Antibody variants against Flavobacterium cytochrome b562

The target was cytochrome b562 from Flavobacterium, or possibly one domain of it. The site was an almost entirely helical surface, with charged side chains interspersed among hydrophobic ones.

Target sequence: MKFVKFAVAIVAFLAFQNLQAQSATAKWAPLNEYHELLSKTFHPAEGGNLTPIKNSHDALVQKSEALDVTTMPADLKTSKAVENIAVLQKLTKKLSELITNRAPDVEIMRTFQNVHDVFHRIEESCNHPNR

Starting antibody Fv: VH: QVQLVQSGAEVKKPGASVKVSCKASGYTSTSYIIEWVRQAPRQGLEWMGEILTKGRLQRLNQKFKDRVTMTRDTSTSTVYMELSSLRSEDTAVYYCARLQGVSGLDYWGQGTLVTVSS VL: DIVMTQTPLSLSVTPGQPASISCRSSQSLVDSFGDISLYWYLHKPGQPPQLLIYEVSKRGSGVPDRFSGSGSGTDFTLKISRVEAEDVGVYYCMQLHQAPYTFGGGTKVEIK

A model of the two together, with the target as the first chain:
Amino acid sequence: MKFVKFAVAIVAFLAFQNLQAQSATAKWAPLNEYHELLSKTFHPAEGGNLTPIKNSHDALVQKSEALDVTTMPADLKTSKAVENIAVLQKLTKKLSELITNRAPDVEIMRTFQNVHDVFHRIEESCNHPNR
Amino acid sequence: QVQLVQSGAEVKKPGASVKVSCKASGYTSTSYIIEWVRQAPRQGLEWMGEILTKGRLQRLNQKFKDRVTMTRDTSTSTVYMELSSLRSEDTAVYYCARLQGVSGLDYWGQGTLVTVSS
Amino acid sequence: DIVMTQTPLSLSVTPGQPASISCRSSQSLVDSFGDISLYWYLHKPGQPPQLLIYEVSKRGSGVPDRFSGSGSGTDFTLKISRVEAEDVGVYYCMQLHQAPYTFGGGTKVEIK
Repeated sequence: MKFVKFAVAIVAFLAFQNLQAQSATAKWAPLNEYHELLSKTFHPAEGGNLTPIKNSHDALVQKSEALDVTTMPADLKTSKAVENIAVLQKLTKKLSELITNRAPDVEIMRTFQNVHDVFHRIEESCNHPNR
Repeated sequence: QVQLVQSGAEVKKPGASVKVSCKASGYTSTSYIIEWVRQAPRQGLEWMGEILTKGRLQRLNQKFKDRVTMTRDTSTSTVYMELSSLRSEDTAVYYCARLQGVSGLDYWGQGTLVTVSS
Repeated sequence: DIVMTQTPLSLSVTPGQPASISCRSSQSLVDSFGDISLYWYLHKPGQPPQLLIYEVSKRGSGVPDRFSGSGSGTDFTLKISRVEAEDVGVYYCMQLHQAPYTFGGGTKVEIK
């Protein structure tokens, strides 16, 4: 019984560490911080609730500016990932300006979907460095 | 791979309504924007409106006034475009297309021919 | 509403020869970040429209490099360096700058 409890705890701990070791967001803290705010604001937006992103767009811009490629881990730093980080930073600012200027909600959502899609391209580029 | 599959061709009388479906296959639960575009015989392409596949956001081309209604069924990943008070000028092929970021309308459904005749 | 005007209405082209299609918008398509939401589509008979060019000059996936786009502000051009039989169809420019989204009237390209 004691060995089984220890073995289960060791397997769970190793599984948790493996999940974090494989994730680009776990390897580069600024990317994780951007992703956390993106997820918190984008999930409500998928249901038509833009209030979270309307309240947090300035913070999302600040987190996009923290994506300094000179601090990026070398094993994540593909040319595609670097290009898409610049695109993400531009789109995040564009989203924030649409919100500040009270653009129609559909236009805000369209730009927010672009932000979300570019973020996932960054994750894919980091996980598949040959491309 | 994403595919957009539309409902089949329809023949309608003037004054009737038509409801065209557009179903995403190979899609996950991720929300996206569907654009509706039509083409009458020997004419160009005309934008009708857009709908978010999850949630309540949508926008219509005001040219159609109150004749167009867009709806969705999230359980089947399907969006609908309904055009009412049909006229012969509404005879067209109706397309749904996915708006994909800066790439624009990158995936199109196969089109639905709606014929309005007396 | 942004009006998109295409010229010519039709082209009859000898295979292997170049073609050029003009699109003019009634107002600037440049947004506050300098981006231009101008697109080119090819509509072949019996098929849905297909993307050729996005953001003025960028080729869509799988689009041959004989297709090129250029322009700025209100004046845009699609060029086909050597027209092939598979290029037959109607070409449309489209703006996604401002709703209602609008297309040009189309340019029919035929082989002579």

Antibody residues carry H: or L: for the heavy or light chain, target residues have no prefix, and numbering is sequential along each chain. Initially the heavy chain lay against Glu46 and the stretch from Asp105 to Asp117, while the light chain faced Lys90 to Glu97 and reached Arg110. All structures and outcomes here are predictions, with no affinity measurements behind them. Each variant added one swap to the reference, meaning the best design so far.

1. H:E50W replaced a CDR-H2 glutamate that rested against Val106. The variant outperformed the starting design in silico and became the reference. The tryptophan covered both Val106 and Arg110, and as the pose shifted, Arg110 traded a hydrogen bond to the H:Leu96-independent light-chain backbone at L:Leu96 for a salt bridge with H:Glu35. A broad ring probably suited the valine and the arginine's long side chain better than a carboxylate did.

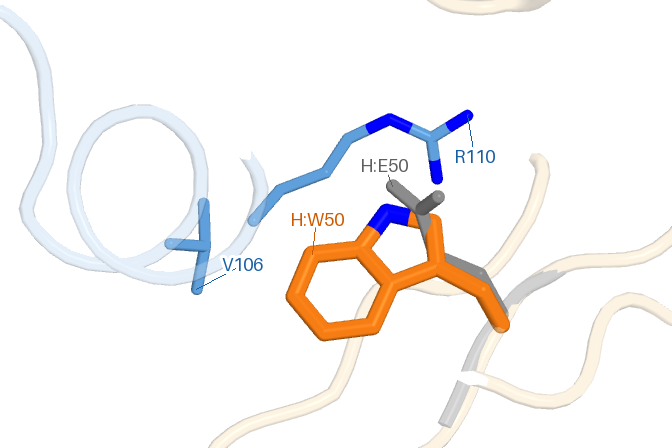
H:E50W beside Val106 and Arg110, with the old binder overlaid on the new pose, the old side chain gray, the new one orange and target residues blue. Each close-up shows one of several predicted models, with close polar atoms joined by dashes; the discussion ignores those that don't recur across predictions.

2. H:S31P removed a CDR-H1 serine that hydrogen-bonded to Glu46 and Gln113, and also held Gln113 through its backbone. It underperformed the reference by a wide margin, and the antibody could not be placed reliably. Proline has no hydroxyl and restricts the backbone, either of which could have disrupted this polar network.

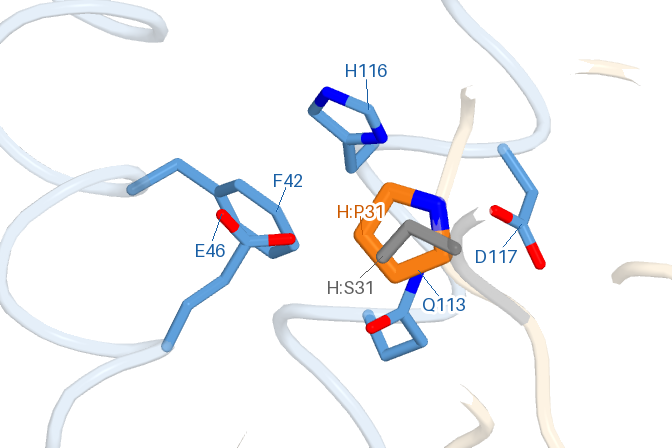
H:S31P overlaid on the earlier pose, near Glu46, Gln113 and their neighbours.

3. In CDR-L1, L:D35P replaced an aspartate that formed salt bridges with Lys90 and Lys94. This variant underperformed in silico. The proline only grazed Val87, and the pose moved, separating H:Arg56 from Glu46 and Gly47. New salt bridges elsewhere apparently failed to make up for losing an acid that served both lysines.

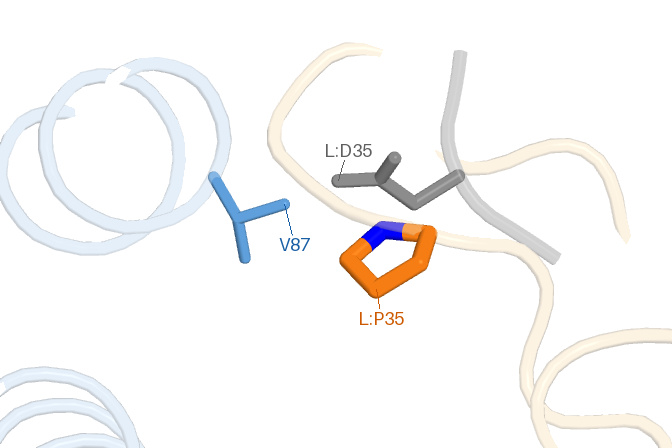
L:D35P beside Val87, with the old binder overlaid on the new pose.

4. H:T28Y changed a CDR-H1 threonine that only brushed Glu124. The result underperformed the reference. The tyrosine found no lasting partner on the target, and the contacts did not explain the decline.

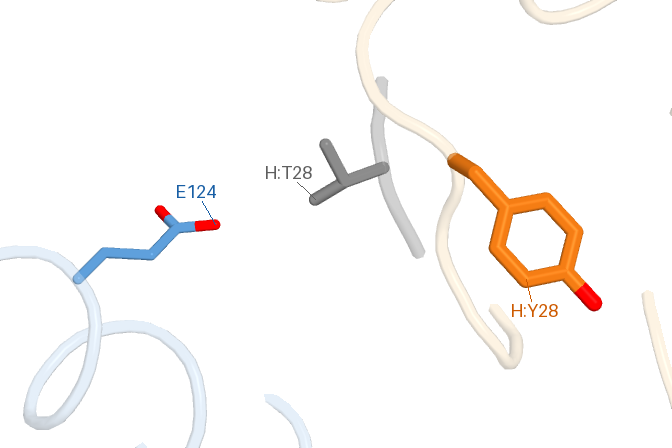
H:T28Y shown with Glu124.

5. L:D31G took away a CDR-L1 aspartate paired with Lys94. In silico the variant underperformed severely, and no dependable pose emerged. Losing the salt bridge was a likely cause, although glycine may also have loosened the loop.

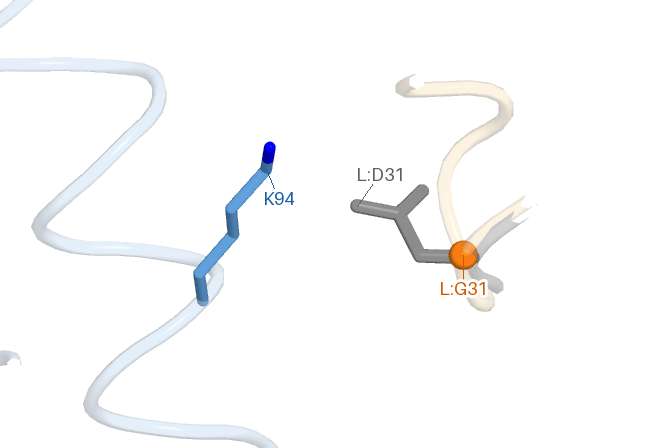
L:D31G overlaid on the earlier pose, beside Lys94.

6. H:Q100Y exchanged a CDR-H3 glutamine that lay against Arg121. It outperformed the reference and was carried forward with H:E50W. The tyrosine contacted both Asp117 and Arg121 and hydrogen-bonded to the arginine. A large ring with a polar tip seemed to suit this charged patch. Elsewhere, Lys90 lost both a salt bridge with L:Glu55 and an unfavorable approach to L:Lys58.

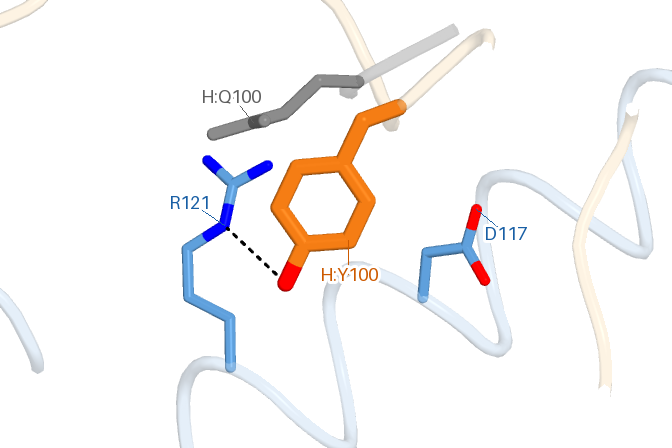
H:Q100Y beside Asp117 and Arg121.

7. H:R59H replaced the CDR-H2 arginine that formed a salt bridge with Glu107. The variant ran about level with the reference and was not kept. Histidine leaned on Val106 instead, while H:Leu57 lost contact with Asp105 and Val106. The salt bridge therefore appeared to be replaceable.

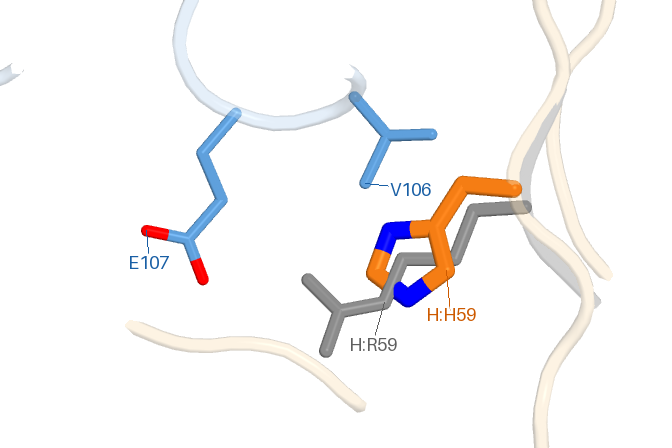
H:R59H with Val106 and Glu107.

8. H:L52F enlarged a CDR-H2 leucine seated against Met109 and Gln113. This swap underperformed in silico. Phenylalanine reached the same partners, but H:Arg56 lost its backbone hydrogen bond with Glu46 and its contact with Gly47, and H:Leu57 left Asp105. The extra bulk probably displaced the rest of the loop.

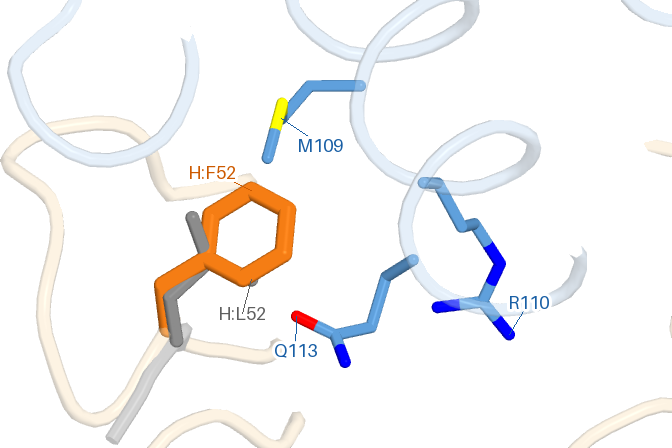
H:L52F near Met109, Arg110 and Gln113.

9. H:L99S shortened a CDR-H3 leucine that lay against Arg110. The variant outperformed the reference in silico and took its place. Serine hydrogen-bonded to Arg110, and both H:Tyr100 and the H:Gly101 backbone gained hydrogen bonds to Asp117. A small polar residue plausibly gave the arginine a better partner while letting the loop settle against the helix.

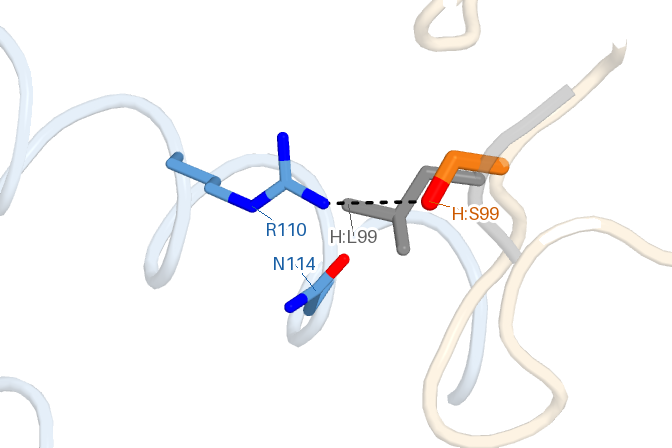
H:L99S beside Arg110 and Asn114.

10. L:F33I replaced a CDR-L1 phenylalanine spread across Lys90, Lys93, Lys94 and Glu97. The outcome was essentially unchanged, so phenylalanine stayed. Isoleucine still touched the lysines but not Glu97, and L:Asp35 lost its salt bridge with Lys94. An aliphatic group seemed adequate for covering the lysines' hydrocarbon stems.

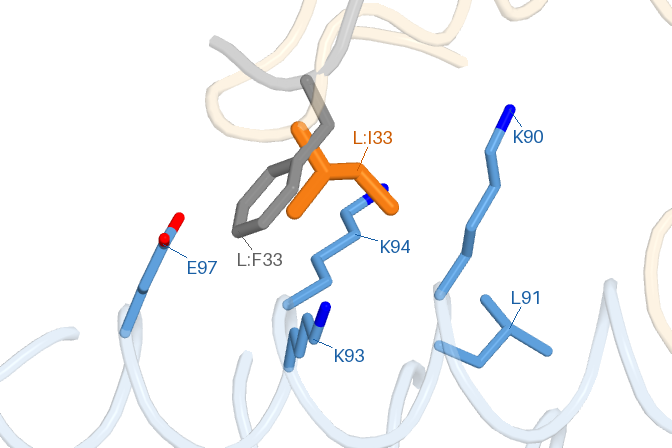
L:F33I among Lys90, Leu91, Lys93, Lys94 and Glu97.

11. H:G101N added a side chain to the CDR-H3 glycine whose backbone hydrogen-bonded to Asp117. It underperformed the reference. Asparagine contacted Asn114 and Val118, and its backbone bonded to Asn114 instead. Meanwhile H:Tyr100 lost its hydrogen bond to Asp117 and H:Val102 left Leu91, suggesting that making room for the side chain disturbed the loop's fit.

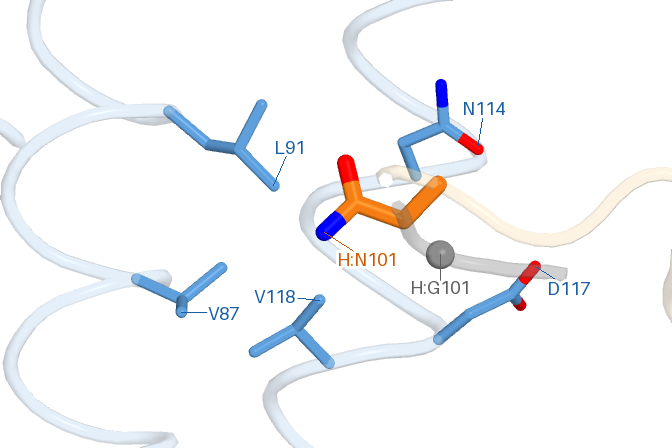
H:G101N with Val87, Leu91, Asn114, Asp117 and Val118.

12. Further along CDR-H3, H:S103Y replaced a serine hydrogen-bonded to Arg121. The variant roughly matched the reference in silico and was set aside. Tyrosine lay against Arg121 and hydrogen-bonded to Asn84, in what looked like an even exchange.

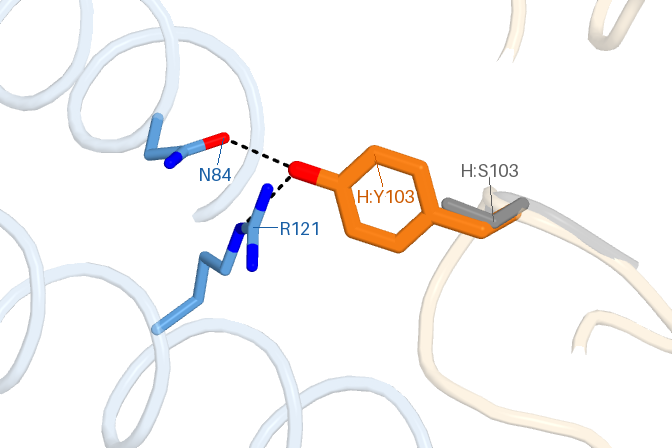
H:S103Y beside Asn84 and Arg121.

13. L:Y101W changed a CDR-L3 tyrosine that both rested on Arg110 and hydrogen-bonded to it. This one performed on a par with the reference, which was retained. Tryptophan kept the packing without the hydrogen bond, and H:Arg56 gained a bond to the Gly47 backbone. The aromatic surface may have mattered more here than the hydroxyl.

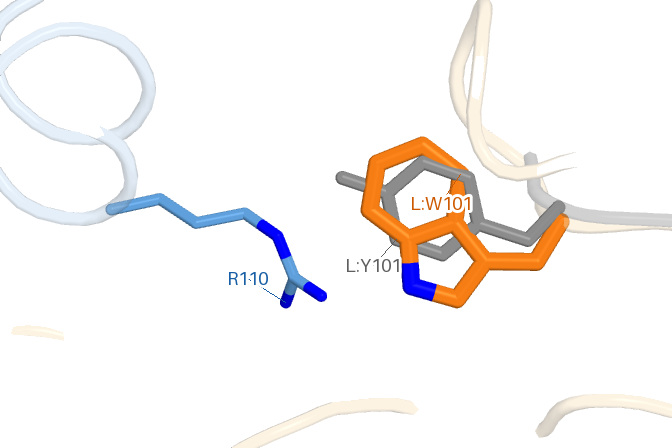
L:Y101W next to Arg110.

14. H:I33Q put glutamine in place of a CDR-H1 isoleucine nestled against Arg110 and Gln113. The variant underperformed heavily in silico. Glutamine hydrogen-bonded to the Arg110 backbone, but the packing disappeared, along with the contacts of H:Ser31 with Glu46, H:Arg56 with Gly47 and H:Leu57 with Asp105. The branched hydrophobic side chain had probably helped seat both CDR-H1 and CDR-H2.

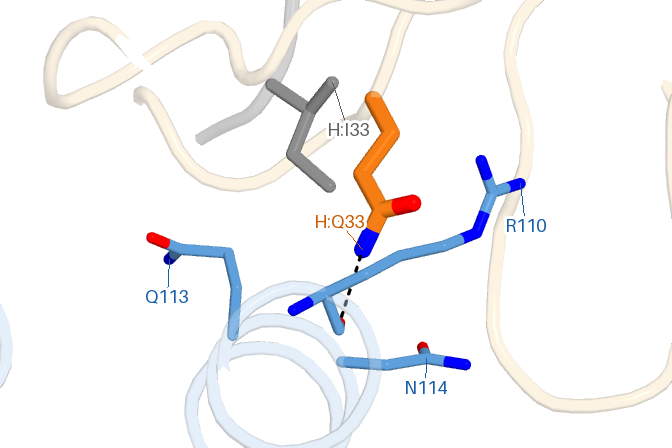
H:I33Q near Arg110, Gln113 and Asn114.

15. H:V102I lengthened a CDR-H3 valine that touched Val87 and Leu91. It made no appreciable difference in silico and was not adopted. Isoleucine met the same hydrophobic pair, so the extra carbon apparently added little.

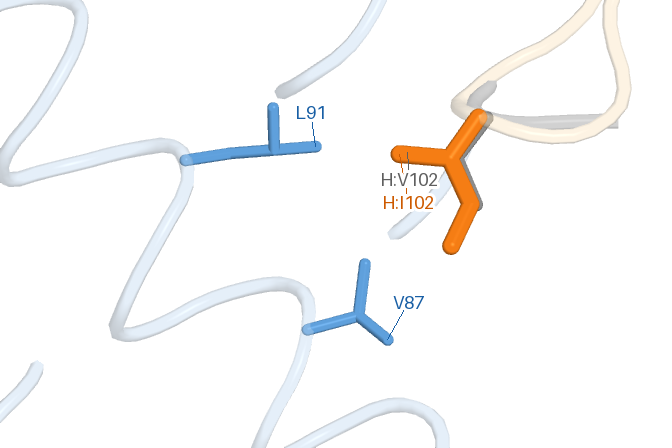
H:V102I beside Val87 and Leu91.

The best design overall was variant 9, which combined H:E50W, H:Q100Y and H:L99S. It far outperformed the starting antibody in silico, and its interface was predicted with confidence.

Final sequence: VH: QVQLVQSGAEVKKPGASVKVSCKASGYTSTSYIIEWVRQAPRQGLEWMGWILTKGRLQRLNQKFKDRVTMTRDTSTSTVYMELSSLRSEDTAVYYCARSYGVSGLDYWGQGTLVTVSS VL: DIVMTQTPLSLSVTPGQPASISCRSSQSLVDSFGDISLYWYLHKPGQPPQLLIYEVSKRGSGVPDRFSGSGSGTDFTLKISRVEAEDVGVYYCMQLHQAPYTFGGGTKVEIK

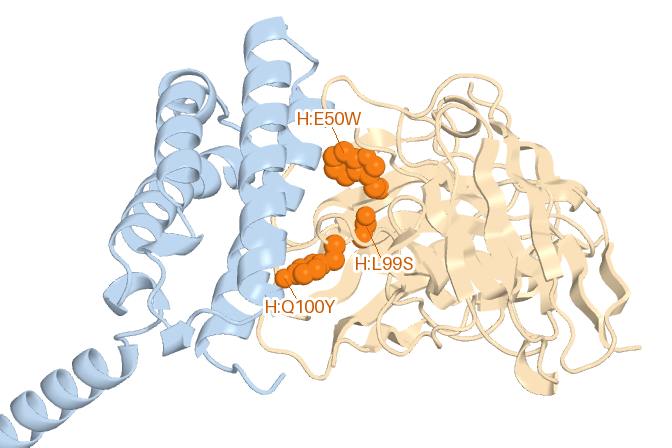
The whole final complex, with the target pale blue, the antibody pale orange and the side chains from H:E50W, H:L99S and H:Q100Y as orange spheres.

Taken together, the predictions favored a binder that surrounded Arg110 with both packing and polar partners. That meant a large aromatic at H:50, a branched hydrophobic residue at H:33, a small hydrogen-bonding residue at H:99 and an aromatic at L:101, with H:Glu35 supplying the countercharge. Near Asp117 and Arg121 they favored tyrosine at H:100 followed by glycine. On the flanks they preferred serine at H:31 for Glu46 and Gln113, and acids at L:31 and L:35 for the patch formed by Lys90 and Lys94.

Positions H:59, H:102, H:103, L:33 and L:101 tolerated the one alternative tried at each. The swaps the predictions argued against were proline or glycine in place of the CDR-L1 acids, proline at H:31, glutamine at H:33, and added bulk at H:28, H:52 or H:101.